Student: What is the target, and where does the binder sit on it?

Tutor: It is a P2 response regulator binding domain-containing protein from Desulfosporosinus lacus, possibly just one domain of it. The site spans a helical surface, a strand and a loop. All structures and binding effects here come from computational prediction, with no laboratory measurement behind them.

Student: The target sequence is: MMLKQAKNMEREYCITIHFEESGEADNEKALLLLYCMMKFADIIHYYPTDLVSDKECARIIKEEGFRIQFKTRYEPYELRAFFSKKCSFDIDVGI

The starting design, an 83-residue minibinder, is: MKNKKPIKLNKEIKKVIKEFIEDAEKEVEELYKKKNPDPKDVKKAEMLYDALMFLKNDLGVKSHAIDILIQLLKLIIDRFKNQ

Co-folded model of the target and the binder:
Amino acid sequence: MMLKQAKNMEREYCITIHFEESGEADNEKALLLLYCMMKFADIIHYYPTDLVSDKECARIIKEEGFRIQFKTRYEPYELRAFFSKKCSFDIDVGI
Amino acid sequence: MKNKKPIKLNKEIKKVIKEFIEDAEKEVEELYKKKNPDPKDVKKAEMLYDALMFLKNDLGVKSHAIDILIQLLKLIIDRFKNQ
């Protein structure tokens, strides 16, 4: 048996995402990223929290990055693979 | 306030809500991908929005998944109505 069968350990992450300046606005990219992450993670918190109505959110994301706090069973290298290619947007992961 | 009854969400109702949220995720993705929506797509997006707002505001379901889907639906509806 190579791995223990009880691989239910969830890890908590806090990641800052910096989006490339192509395509959609940063607030839409952030929202789509959260949507993709919901499929494999429990989102605990994200900032900015109002991605649609707050005109300052795109500026905040551009200057400070998009912050996400979440839990998942996946390892860091699996998350890096996800952030590198799984969304239809270029994502720059700041760990 | 003294007669504001909390809606008790038993285990079976919570499971139905979870399944609805999972189904809504798929429907929202399909709606987001549509480039030329027809009137039924707009109505579906609005119905999903209203259902998720009911879960959040009337049933008191606290979930980032609901908040994310609501925001995505706002974006989709605005896009559909501005075409």

How do they meet?

Tutor: The binder's first and third helices face target residues E28 to K39 on the helical surface, I43 to Y46 along the strand, and T49 to V52 in the loop. Each candidate is compared with the parent sequence, meaning the best design so far.

Student: What do L72K and L75Q do in the binder's third helix?

Tutor: Predicted binding is far weaker. In the parent sequence, L72 rests against target L31 and Y35, and L75 against target E28. The candidate has no reliable pose, but putting polar groups where leucines cover the target plausibly costs hydrophobic contact.

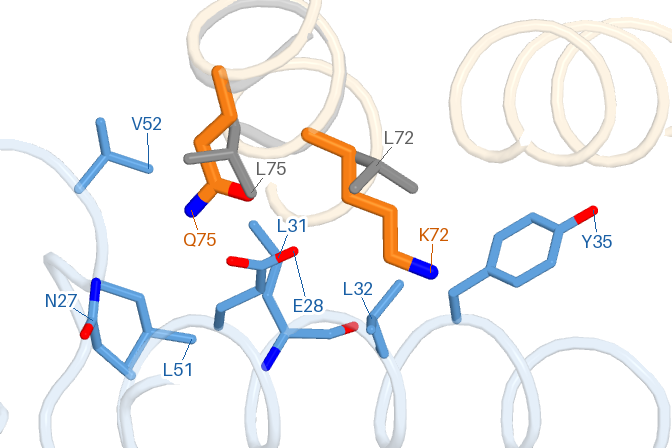
L72K and L75Q overlaid on the parent pose near target E28, L31 and Y35, with old side chains gray, new ones orange and target residues blue. Each close-up shows one of several predicted models, with close polar atoms joined by dashes; some don't hold up in repeat predictions, and the text doesn't count them.

Student: And Y32R in the first helix, with H64K in the third?

Tutor: This candidate ranks worse. Binder Y32 originally hydrogen-bonds to target E28 and touches L32, while H64 lies along target I43, I44 and Y46, bonding to the I44 backbone. Flexible, charged chains may replace these rings poorly, though the new placement is too uncertain to tell.

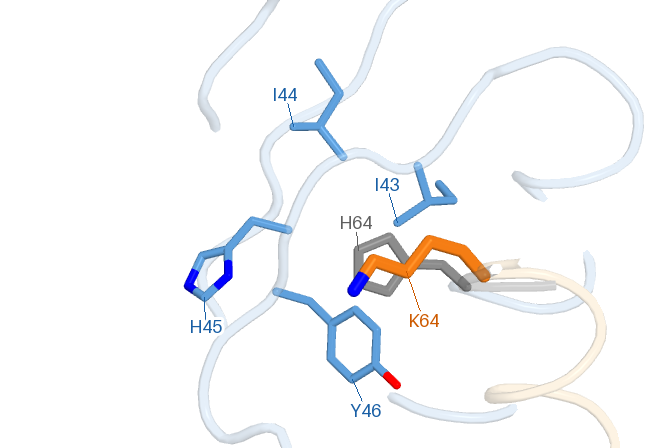
H64K beside target I43, I44, H45 and Y46.

Student: What about A65W and I68M, both in the third helix?

Tutor: The modelled interaction gets much weaker. Binder A65 only grazes target M38, whereas I68 nestles against L34, Y35 and M38. Tryptophan may be too bulky here, or methionine may fit less well; no dependable pose emerges to distinguish these explanations.

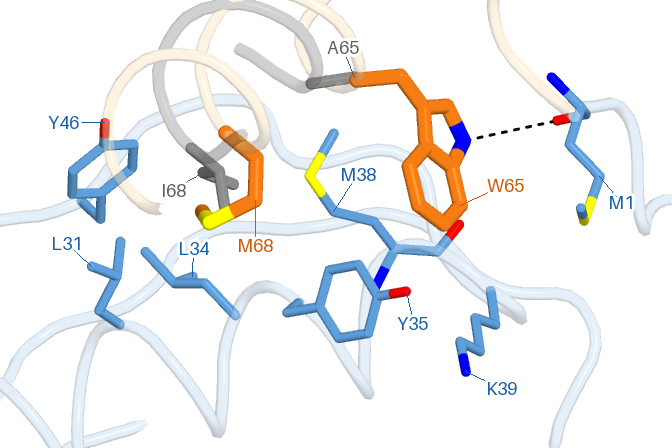
A65W and I68M near target L34, Y35 and M38.

Student: Suppose K26E in the first helix accompanies L72A?

Tutor: That ranks far worse. Binder K26 has no lasting contact with the target, while alanine at 72 lacks leucine's reach toward target L31 and Y35. The truncation is the likelier cause, but the pose is unresolved and the charge reversal could also matter.

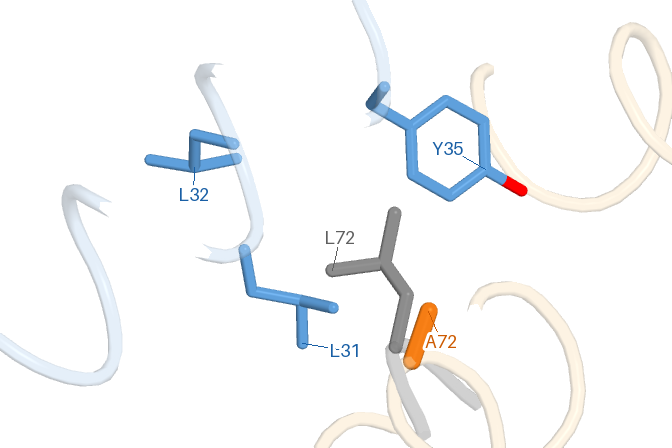
L72A facing target L31, L32 and Y35.

Student: How do I21L and E25M in the first helix fare?

Tutor: Predicted binding is much stronger, and this becomes the parent sequence. Binder M25 keeps the backbone hydrogen bond to target Y35 and the contact with M38, and adds packing against Y35. A long nonpolar chain probably suits that greasy patch better than a carboxylate. Position 21 makes no steady target contact before or after, although an indirect contribution remains possible.

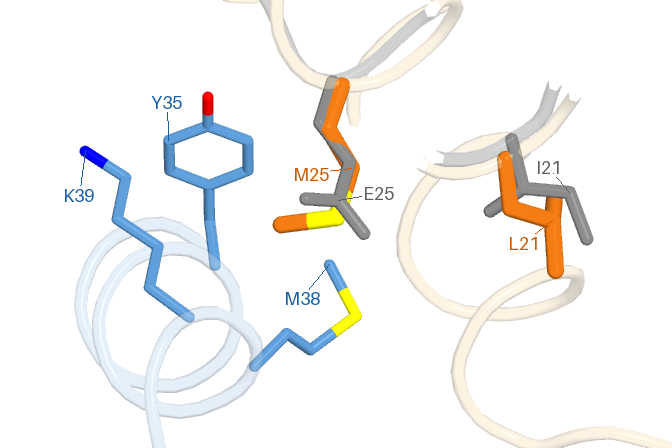
I21L and E25M with target Y35, M38 and K39.

Student: With those carried forward, what happens with H64A and L72A?

Tutor: The modelled interaction weakens sharply. Binder A64 touches only target I43, giving up I44 and Y46, and A72 hardly reaches L31 and loses Y35. Elsewhere, binder M25 stops packing against target Y35, E29 trades its hydrogen bond to Y35 for one involving backbone, and Y32 loses its bond to target E28. The disturbance thus seems to spread to the first helix.

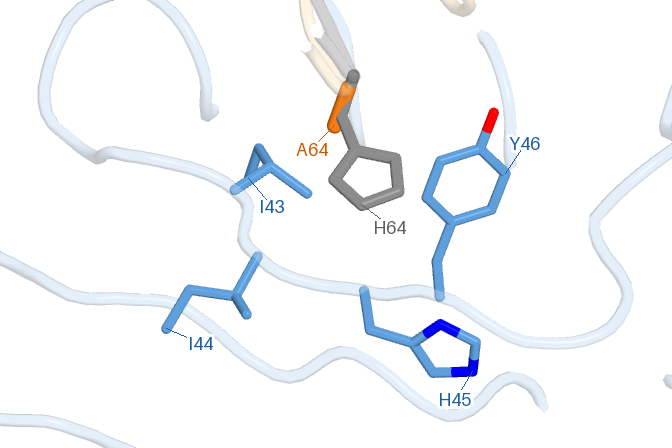
H64A next to target I43, I44 and Y46.

Student: What about E29R in the first helix, together with L75W?

Tutor: The pair ranks worse. Binder E29 hydrogen-bonds to target Y35 and forms a salt bridge with K39. Arginine still leans on Y35 but loses both polar links and brings a positive charge near K39. Binder W75 contacts target E28 just as leucine does, so its bulk gains no new partner. Either mutation could be responsible.

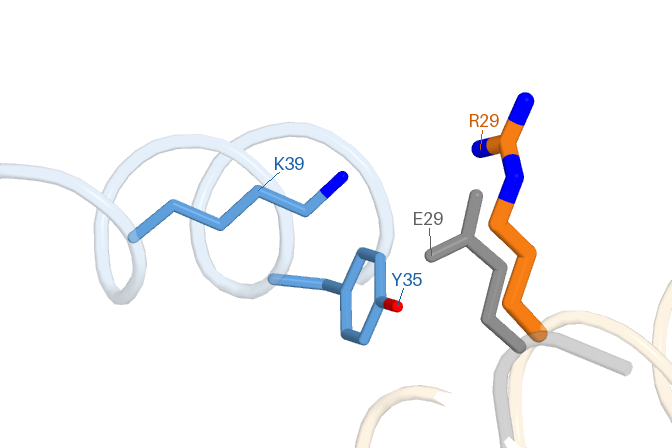
E29R near target Y35 and K39.

Student: And two lysines, I68K and L72K?

Tutor: Predicted binding is far weaker, with no trustworthy pose. In this parent sequence, I68 fits against target L34, M38 and Y46, and L72 against L31 and Y35. Burying charges on such a nonpolar surface would probably cost hydration with little in return.

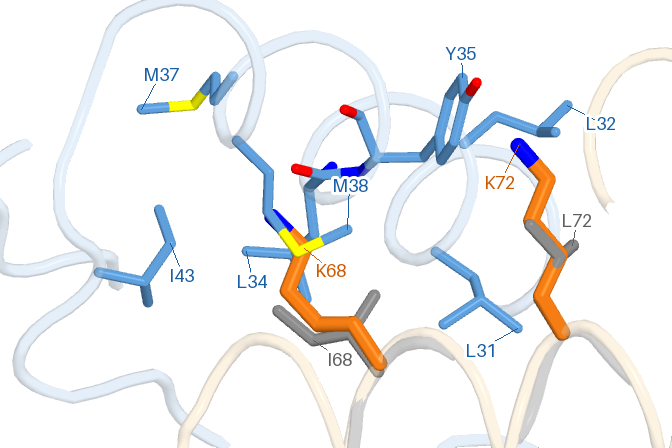
I68K and L72K superimposed on the parent pose near target L31, L34, Y35 and M38.

Student: How does M25V with A65L compare?

Tutor: It ranks much worse. Binder V25 still touches target Y35 but loses M38 and the backbone hydrogen bond. Binder L65 now presses on M38, while L69 loses Y35. Valine may be too short and less comfortable in a helix, or the larger residue at 65 may displace its neighbours.

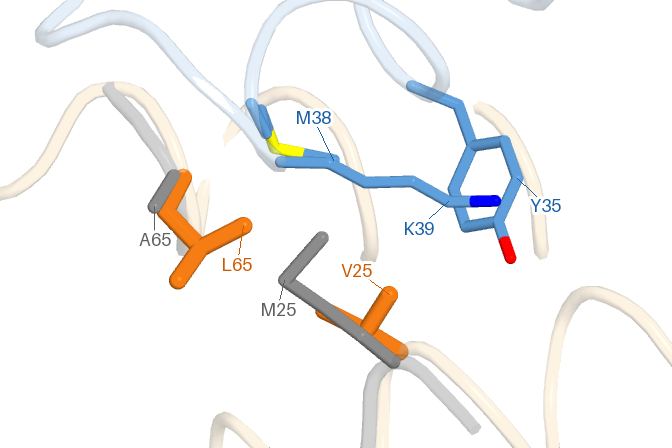
M25V and A65L around target Y35 and M38.

Student: What comes of Y32L and H64R?

Tutor: The modelled interaction gets weaker. Binder L32 keeps contact with target L32 and adds Y35, but cannot hydrogen-bond to E28. Binder R64 retains target I43 and I44 and gains a hydrogen bond to H45, while losing Y46. Binder M25 and L69 also stop packing against target Y35, so the new contacts apparently fail to cover the losses.

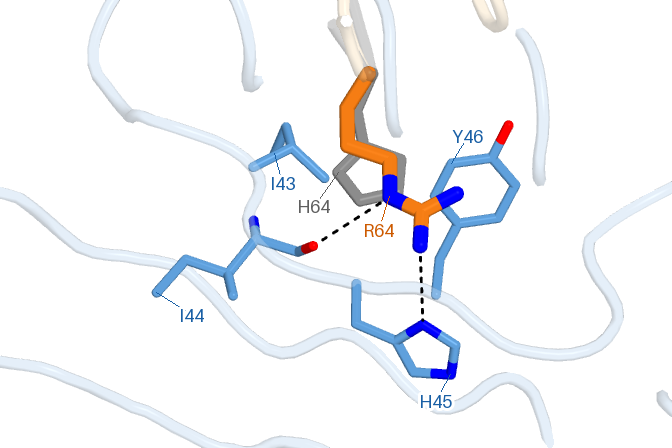
H64R alongside target I43, I44, H45 and Y46.

Student: And I68E with L72Q?

Tutor: They rank far worse, and the binder has no convincing placement. The original side chains cover target L31, L34, Y35, M38 and Y46. Since an acid and an amide fare poorly, as the lysines do, the likely problem is polarity on this patch, whatever the charge.

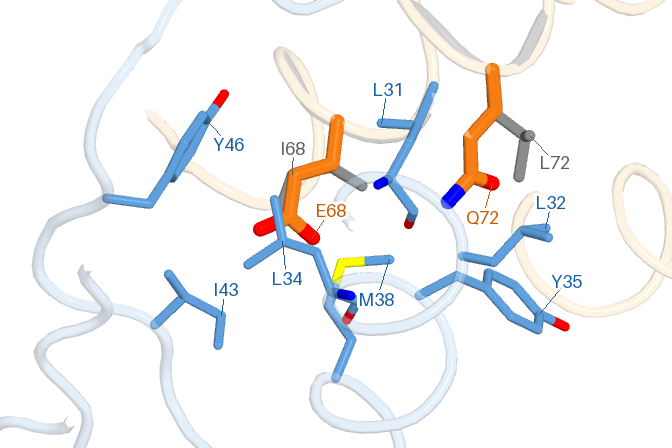
I68E and L72Q laid over the parent pose near target L31, L34, Y35 and M38.

Student: What if E29R is paired with L72A?

Tutor: Predicted binding is much weaker. Binder R29 again rests on target Y35 without the hydrogen bond or the salt bridge to K39, and A72 loses Y35 and only brushes L31. L72A has now ranked far worse with three different partners, which points to the missing leucine.

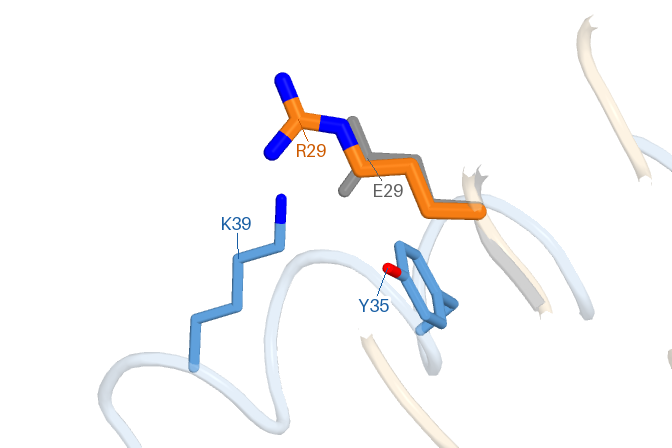
E29R with target Y35 and K39.

Student: How about M25T and L72F?

Tutor: The candidate ranks far worse. Binder F72 keeps target L31 and Y35 and adds L32, but T25 loses M38 and the backbone hydrogen bond, retaining only packing on Y35. Threonine resembles valine in being short and branched, so it may share the same drawback. The ring at 72 could also fit awkwardly despite its extra contact.

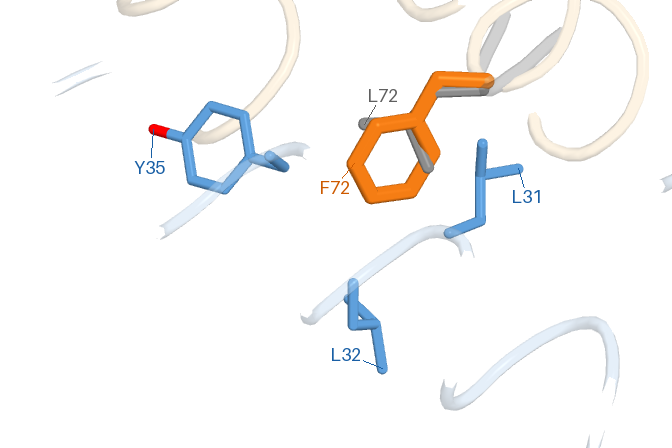
L72F against target L31, L32 and Y35.

Student: What do E29K and I68P do?

Tutor: Predicted binding is essentially unchanged, and the parent sequence stays. Binder K29 loses target Y35 and sits near the like charge of K39. Binder P68 preserves contact with target L34, M38 and Y46, though H64 loses Y46. Proline is nonpolar but usually strains a helix, and the contacts do not explain why this pair costs so little.

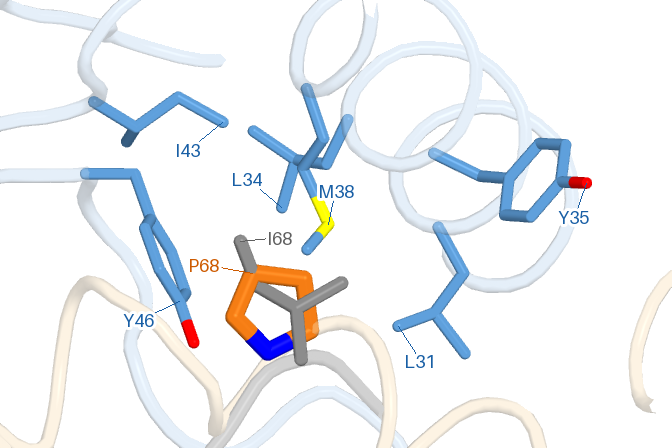
I68P among target L34, M38 and Y46.

Student: And E29Q with L69M in the third helix?

Tutor: The modelled interaction is weaker. Binder Q29 stays against target Y35 without the hydrogen bond or salt bridge. Binder L69 covers target Y35 and M38, whereas methionine merely skims Y35. Because the lysine candidate loses the same polar links at 29 and holds level, poorer packing at 69 is the likelier explanation.

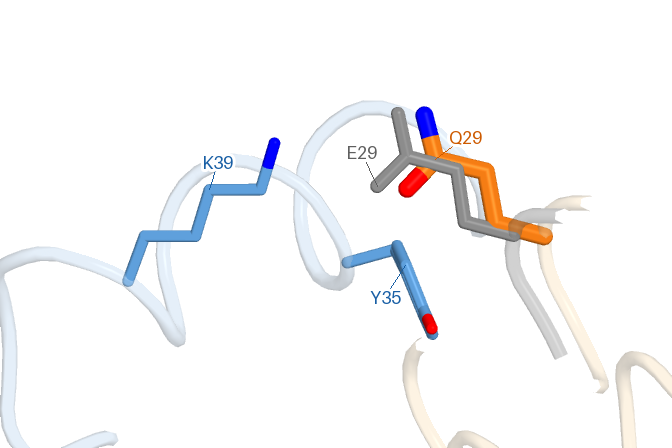
E29Q beside target Y35 and K39.

Student: What happens when E29R and H64A are combined?

Tutor: This ranks better and becomes the parent sequence. Binder R29 packs against target Y35, close to positively charged K39, and A64 keeps only target I43. Both give up polar interactions, so the contacts do not account for the gain, and neither mutation can be credited alone. The result does suggest that L72A and L75W drive the earlier losses in candidates carrying these mutations.

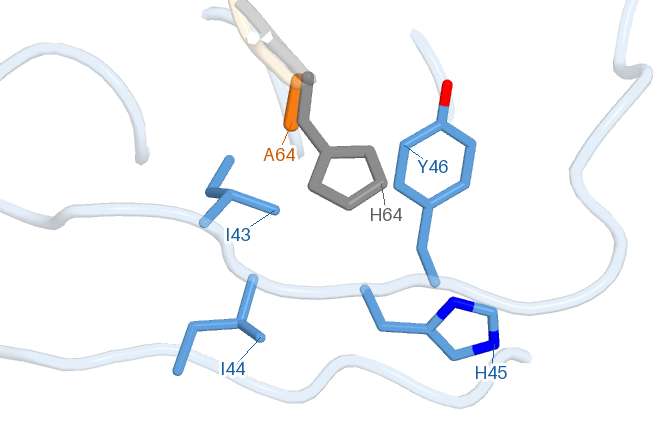
H64A by target I43, I44 and Y46.

Student: Which design is best overall?

Tutor: That one, carrying I21L, E25M, E29R and H64A. It ranks far better than the start and has a confidently predicted interface. Its sequence is: MKNKKPIKLNKEIKKVIKEFLEDAMKEVRELYKKKNPDPKDVKKAEMLYDALMFLKNDLGVKSAAIDILIQLLKLIIDRFKNQ

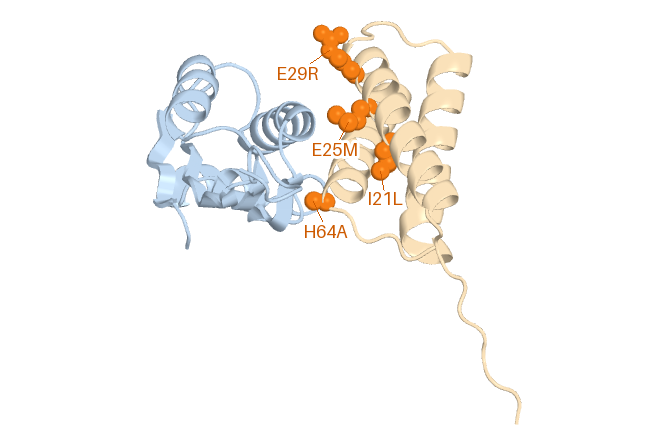
The final complex, with the target pale blue, the binder pale orange and side chains that differ from the start as orange spheres.

Student: So what does this target want from a binder?

Tutor: The predictions favor well-fitted nonpolar side chains over target L31, L34, Y35 and M38. On the binder, that means leucine at 72 and 69, a compact hydrophobic residue such as isoleucine at 68, and methionine at 25, long enough to span target Y35 and M38. They also favor keeping A65 small, retaining L75, and keeping Y32 with its hydrogen bond to target E28, though all this evidence comes from paired mutations.

Around that core in the final model, binder Q71 hydrogen-bonds to target Y46 and the backbones of T49 and L51, K74 touches V52, and R79 forms a salt bridge with E28. No candidate tests those positions. Arginine at 29 and alanine at 64 are favored together, so the original salt bridge and strand hydrogen bond appear dispensable.

The predictions argue against polar or charged residues at 68 and 72, alanine at 72, short branched residues at 25, and extra bulk at 65 or 75.